Tuning a nanobody against a bacterial T9SS sorting domain

The target is a bacterial protein containing a type A sorting domain of the type IX secretion system (T9SS). The binding site was a face of β-strands with exposed aromatic and aliphatic side chains, bordered by acidic loops and a short helix near the N-terminus.

Target sequence: MPGTDLDQIRIVPNPYHIRAQDLQYGRDAASANRITFFNLPPKCTIKIFTERGDLVKTIEHTDNSGDESWNSLTDARQTIVSGLYIAYFETPEGESVYKKFIVIR

Starting nanobody, 120 residues: QVQLQESGGGLVQAGGSLRLSCAASGSLFIIFTVGWYRQAPGKQRELLASILVTGRTKYADSVKDRFTISRDNAKNTVYLQINSLKPEDTAVYYCNSRTRISARDEDDYWGQGTQVTVSS

Computed backbone of the complex, before any changes:
Amino acid sequence: MPGTDLDQIRIVPNPYHIRAQDLQYGRDAASANRITFFNLPPKCTIKIFTERGDLVKTIEHTDNSGDESWNSLTDARQTIVSGLYIAYFETPEGESVYKKFIVIR
Amino acid sequence: QVQLQESGGGLVQAGGSLRLSCAASGSLFIIFTVGWYRQAPGKQRELLASILVTGRTKYADSVKDRFTISRDNAKNTVYLQINSLKPEDTAVYYCNSRTRISARDEDDYWGQGTQVTVSS
């Protein structure tokens, strides 16, 4: 169910643990070990940054659902490393919020 | 923590142009919405233009034909191109950056301002 309040957006799991088996066998879009964004508005742009400000992933959420998931691969198809990350959410109406989450490798 | 420094102001003849810069130092400027404001003596501060992380822009009706906001994320800098300047545009111009953490909490930073003076 799509959200109506950007403050309700949640990133799950947090911390996100990259499993050793995912590293050993590689990772694809169908992997069950995903980062999920809940309570999203029906449409928004999601941008994931490192703590330093490097953009690692852009996701266009357009399916009118409240949920979106990500396999933790960057736009360059590289596995992210341990650290603090910033998820930025922007609606077509120009509302935005950011949330922090932690990745453990 | 973001620190903002405006530059590019000065004295210019009516009909002229200036490019104002808002340079950021400190953390994570790229996730901030940036707005340009101005305030003339005795008047309320007014919003002129804003630009979001995605590059989406908004303009006040009074300036939309003459002013252009842009951002250069590699340089942590936002610009306001101000054209066809009139004496009425004389004011201190401020940049503001903000990003929302929650409904009741946001990071909100202001620069010190840059004076624009337009002679007739």

Numbering runs sequentially along each chain rather than following an antibody scheme. All the structures here were computed, so every effect on binding is a prediction, not a measurement.

The starting nanobody used all three binding loops. CDR1 laid L28, I30 and I31 on a hydrophobic patch formed by target F49, I86 and Y98. CDR2 gathered around target E90, and CDR3 ran along target Y98 and reached D7 in the helix. Each design was built on the current lead, initially this starting sequence, and compared with it.

1. R100M/S102N changed two CDR3 residues. R100 had a salt bridge to target D7, a contact with V97 and a backbone hydrogen bond to Y98, while S102 only grazed D7 and V97. The modelled interaction got weaker. The nanobody shifted, putting M100 against target I86, Y98 and K100 and leaving N102 just brushing E51. Losing the charged anchor may have let it slide, which cost CDR1 several hydrophobic contacts.

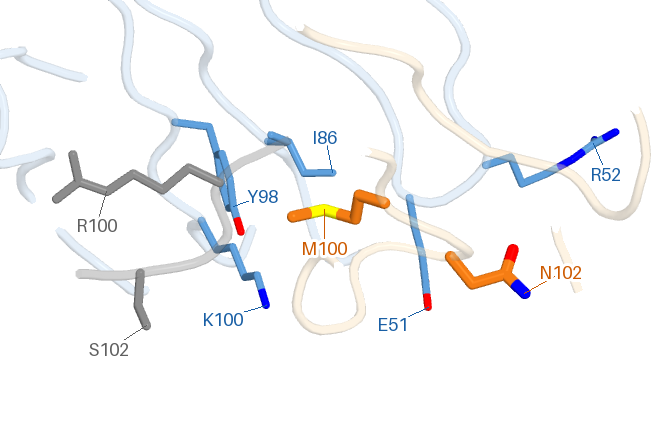
R100M/S102N near target I86, Y98 and K100, with the old binder laid onto the new pose, old side chains gray, new ones orange and target residues blue. Dashes in these pictures mark polar contacts in a single prediction; a bond that most other predictions lack is treated as absent in the text.

2. L52N/I101V replaced a CDR2 leucine resting on target E90 and G94 and a CDR3 isoleucine resting on Y98. The pair was predicted to be strongly deleterious. N52 hydrogen-bonded to E90 and V101 still touched Y98, but binder T54 lost its backbone bond to E90 and R56 came off target P92. The new bond apparently did not make up for a loosened CDR2.

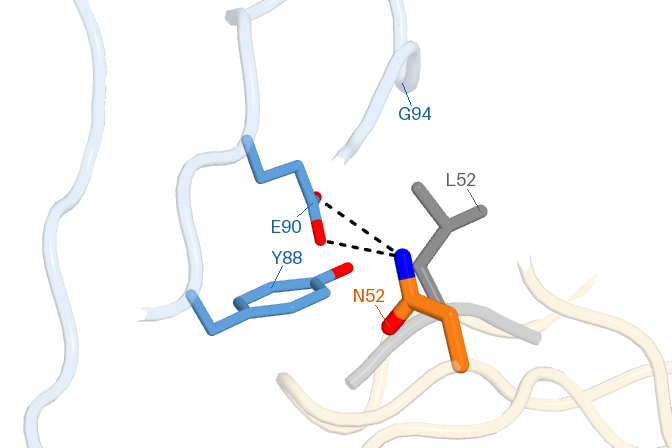
L52N beside target Y88, E90 and G94.

3. R56L/R100H exchanged two arginines. R56 in CDR2 paired with target E90 and held P92 by packing and a hydrogen bond, while R100 paired with D7. By the model, this design was much less likely to bind, and it had no reliable pose. Leucine is uncharged and histidine mostly so, which probably removed both salt bridges at once.

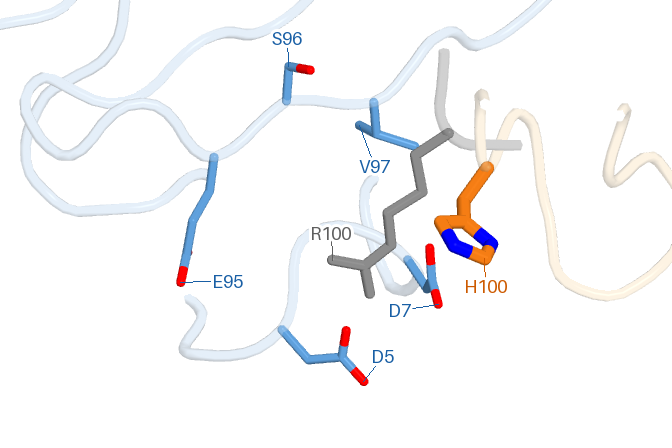
R100H near target D5, D7 and V97.

4. L52K/T54H altered CDR2, where L52 lay on target E90 and G94, and T54 touched T45 and hydrogen-bonded to E90 through both side chain and backbone. The modelled interaction became far weaker, with no dependable placement. Lysine might seem a natural partner for E90, but two bulkier side chains may have crowded this corner.

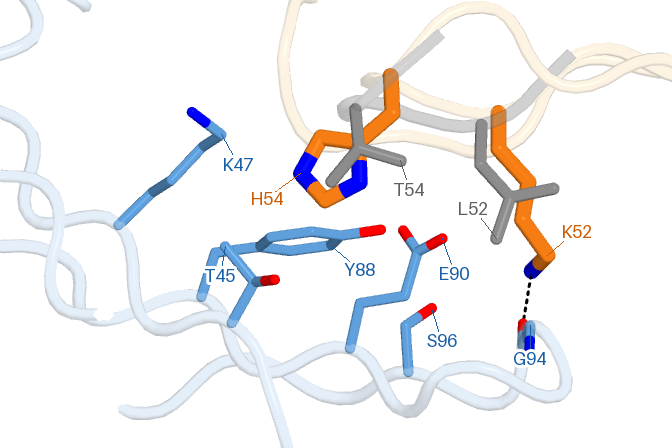
L52K/T54H among target T45, K47, E90 and G94.

5. A103R lengthened a CDR3 residue whose backbone hydrogen-bonded to target D7. The mutation was predicted to be deleterious. R103 formed salt bridges with target D5 and D7, while binder R100 lost its contact with V97. Exposed salt bridges often yield little net energy, and these may have come at the expense of the loop's fit.

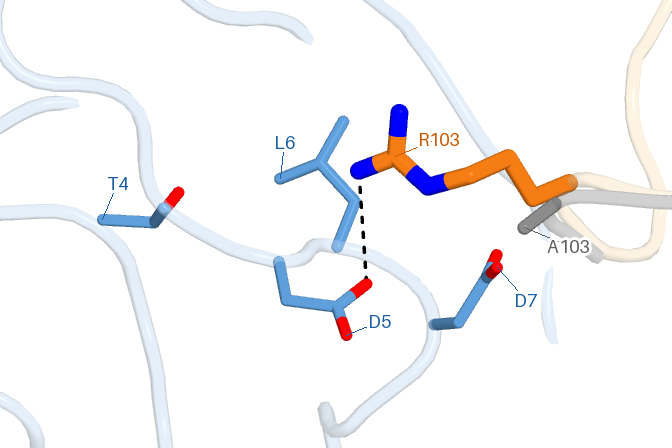
A103R beside target D5 and D7.

6. V53P/I101E changed the CDR2 valine on target Y88 and the CDR3 isoleucine on Y98. This design was more likely to bind, by the model, and became the current lead. Both new residues kept those contacts, binder I30 gained one with target G53, and T54 gave up its backbone bond to E90. Proline may have stiffened CDR2, and glutamate may have suited nearby target K100, but their contributions could not be separated.

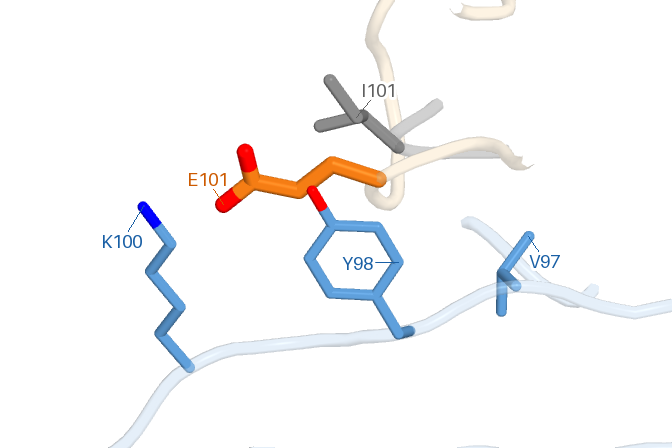
I101E near target V97, Y98 and K100.

7. I30E/P53R put charges where I30 touched target F49 and G53 and where P53 touched Y88. The predicted effect was severely deleterious, and the model could not place the nanobody with confidence. Charged groups are costly to strip of water, so they were probably poor replacements against these aromatic rings.

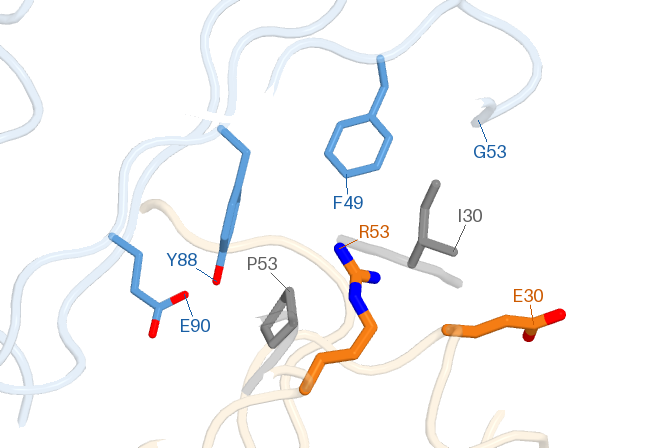
I30E/P53R around target F49, G53 and Y88.

8. E101K reversed the charge of the CDR3 residue lying on target Y98. The modelled interaction weakened. Lysine still lay against the ring, so the contacts did not explain the difference. Repulsion from nearby target K100 is one possibility.

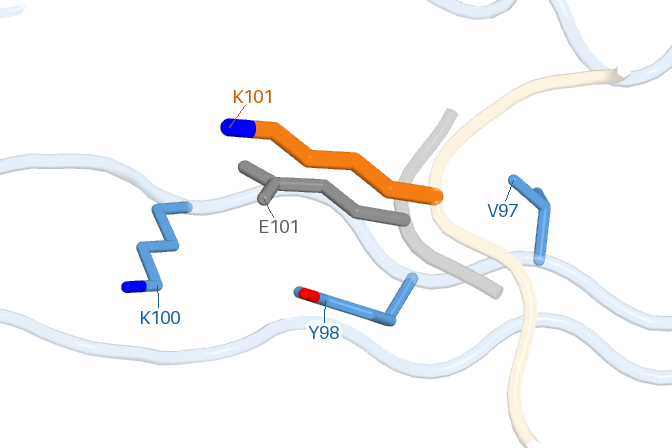
E101K near target Y98 and K100.

9. I31Y/P53L enlarged two residues on the aromatic face. I31 in the current lead touched target F49, I86, Y88 and Y98, and P53 touched Y88. The model made binding far less likely. L53 reached F49 and Y88, but Y31 found no stable contact. Binder L28 and I30 lost their partners while F29 and F32 moved in, suggesting that the added bulk forced CDR1 to rearrange.

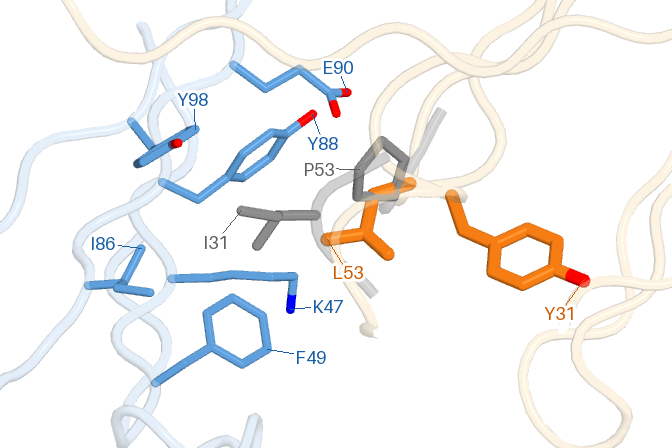
I31Y/P53L around target F49, I86, Y88 and Y98.

10. L52I swapped the leucine on target E90 and G94 for its isomer. This was predicted to be highly deleterious, leaving no trustworthy pose. Size and hydrophobicity were essentially unchanged, which points to shape: isoleucine branches right next to the backbone, where there may have been no room.

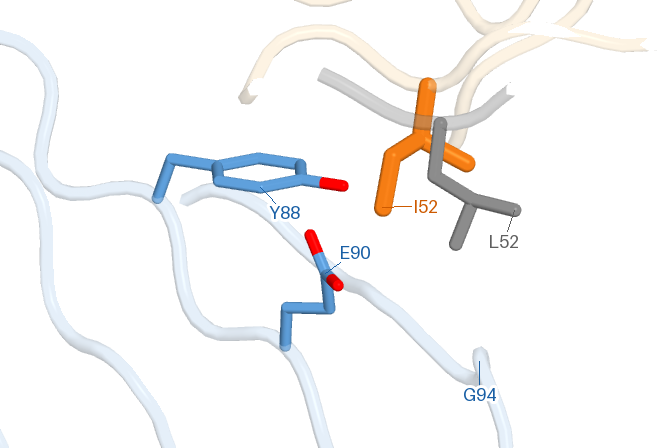
L52I beside target Y88, E90 and G94.

11. S102Y replaced a CDR3 serine that, in the current lead, touched target K99 and shared a backbone hydrogen bond with Y98. The modelled interaction got stronger, and the mutation was carried forward. Y102 kept both contacts, packed against target D7 and I9, and hydrogen-bonded to the backbone of each. The ring seems to have filled space between helix and strand, with its hydroxyl securing the far end.

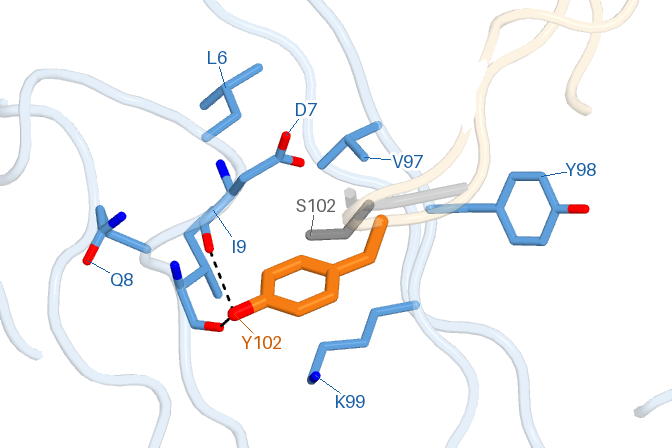
S102Y among target D7, I9, Y98 and K99.

12. R56I took out the arginine that bridged to target E90 and held P92. By the model, the design was less likely to bind. I56 made only glancing contact with E90, presumably because a short nonpolar side chain could supply neither the reach nor the polar bonds of arginine.

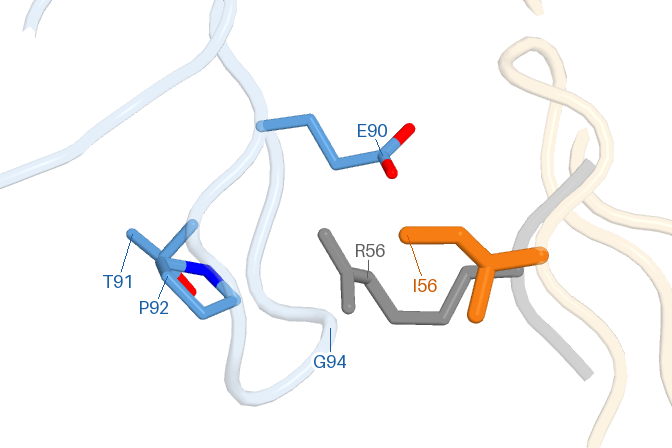
R56I near target E90 and P92.

13. A103R returned, now next to Y102, again replacing the alanine whose backbone bonded to target D7. The modelled interaction was much weaker. R103 kept that bond, packed on D7 and added a hydrogen bond to its backbone, but Y102 lost its packing against target I9. The two large neighbours may have competed for room at the helix.

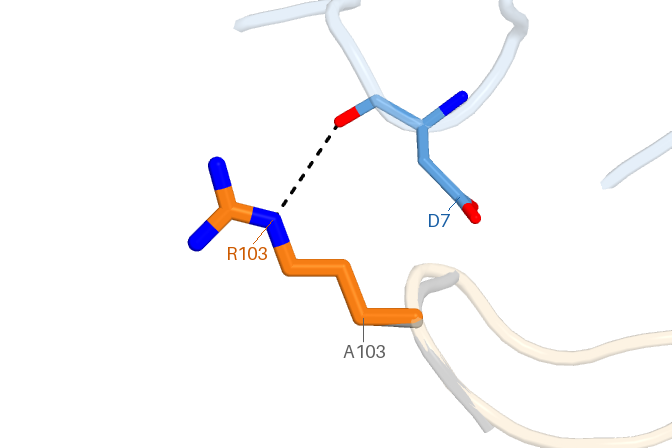
A103R beside target D7.

14. L52S shrank the leucine lying on target E90 and G94. The mutation was predicted to be neutral, and the current lead stayed. S52 hydrogen-bonded to E90, while binder R56 traded its salt bridge for contact with target E93, and K58 lost a hydrogen bond to the E93 backbone. Gains and losses seemingly cancelled, so hydrophobicity did not appear essential here.

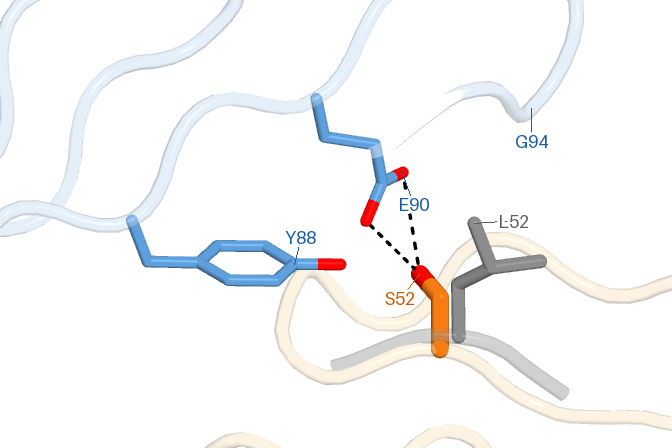
L52S beside target Y88, E90 and G94.

15. T99M/Y102R changed the CDR3 threonine on target Y98 and the tyrosine set against D7, I9 and K99. Binding became much less likely in the model, which found no convincing pose. Arginine probably could not reproduce the ring's fit and would have put positive charge beside target K99, though the longer methionine may also have interfered.

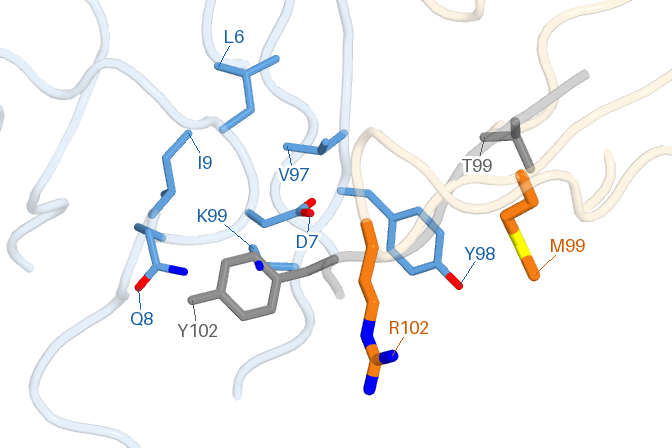
T99M/Y102R around target D7, I9, Y98 and K99.

16. I30H/R100L replaced the isoleucine on target F49 and G53 and the arginine paired with D7. The prediction was strongly deleterious, with the nanobody's position left uncertain. Each mutation plausibly mismatched its surroundings, one bringing polarity to a hydrophobic patch and the other removing an acid's charged partner.

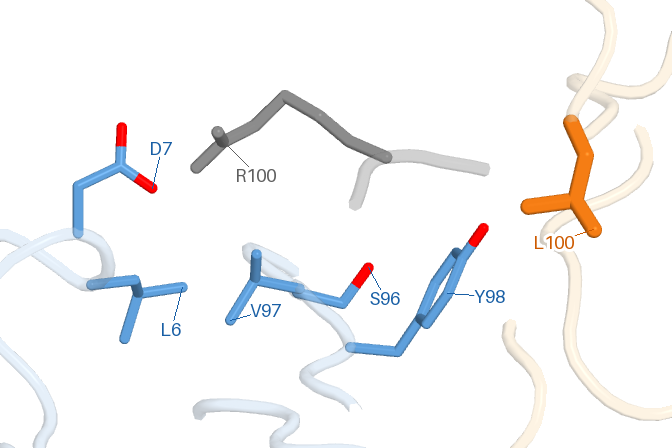
R100L near target D7, V97 and Y98, with the variant laid onto the earlier design's pose.

17. L28D/T33Q altered CDR1, where L28 rested on target I86 and T33 only skimmed S96. The modelled interaction weakened sharply, and no reliable pose emerged. Aspartate would be a poor partner for I86 and might be repelled by nearby target E51, although the effect of glutamine was not isolated.

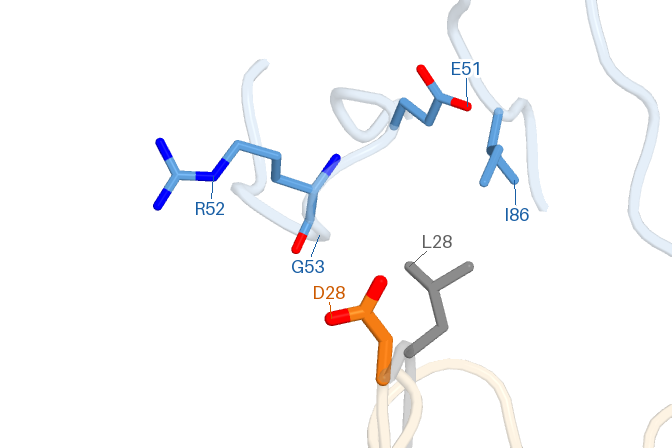
L28D near target E51 and I86, with the variant laid onto the earlier design's pose.

18. L52I/T54V changed the leucine on target E90 and G94, along with the threonine that touched T45 and K47 and hydrogen-bonded to E90. This design was far less likely to bind, by the model, and could not be confidently placed. Valine lacks threonine's hydroxyl, but L52I alone had done similar damage, so little could be inferred about position 54.

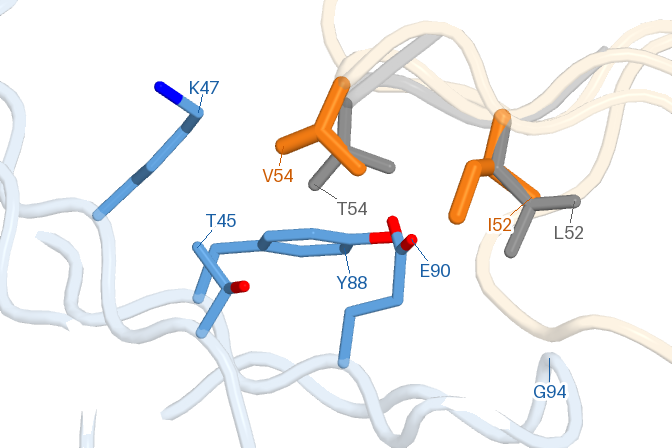
L52I/T54V near target T45, K47, E90 and G94, with the variant laid onto the earlier design's pose.

19. R100I replaced the arginine that formed a salt bridge with target D7 and a backbone hydrogen bond with Y98. It was predicted to be very deleterious and gave no credible pose. As a single mutation, it showed how much the model relied on R100, most likely for the salt bridge that methionine, histidine and leucine had also been poorly equipped to make.

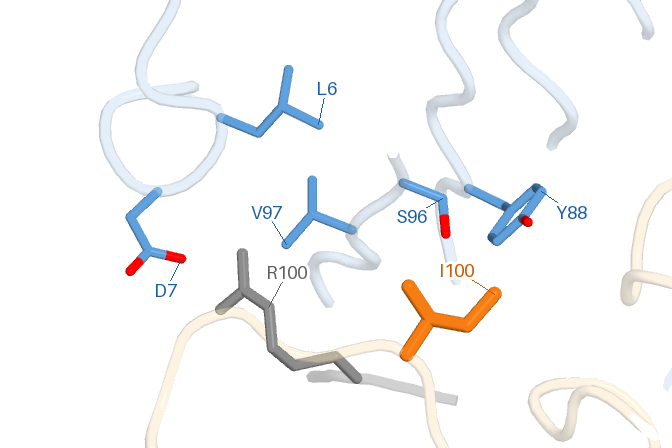
R100I near target D7, S96 and V97.

The best design overall was design 11, carrying V53P/I101E/S102Y. It had a confidently modelled interface and was predicted to be much more likely to bind than the starting nanobody.

Final sequence: QVQLQESGGGLVQAGGSLRLSCAASGSLFIIFTVGWYRQAPGKQRELLASILPTGRTKYADSVKDRFTISRDNAKNTVYLQINSLKPEDTAVYYCNSRTREYARDEDDYWGQGTQVTVSS

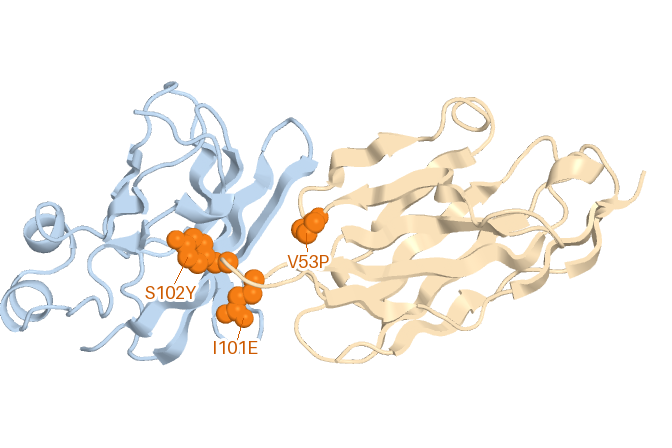
The final complex, with the target pale blue, the binder pale orange and side chains that differ from the start shown as orange spheres.

For this target, the predictions favor a hydrophobic centre flanked by two arginines. Binder R100 pairs with target D7, and every design that replaced it fared worse. R56 makes a seemingly smaller contribution at target E90 and P92. Between them, aliphatic residues at binder positions 28, 30 and 31 and proline at 53 cover target F49, I86, Y88 and Y98. Charge or extra bulk looks unwelcome there, although those mutations all came in pairs.

In CDR3, the model favors tyrosine at 102, where it can pack on target D7, I9 and K99 and bond to the backbone. It prefers glutamate to lysine at 101 and alanine to arginine at 103. In CDR2, it accepts leucine or serine at 52, with T54 supplying a hydrogen bond to target E90. The things to avoid are isoleucine at 52, the loss of either arginine anchor, and new polar contacts that displace existing packing.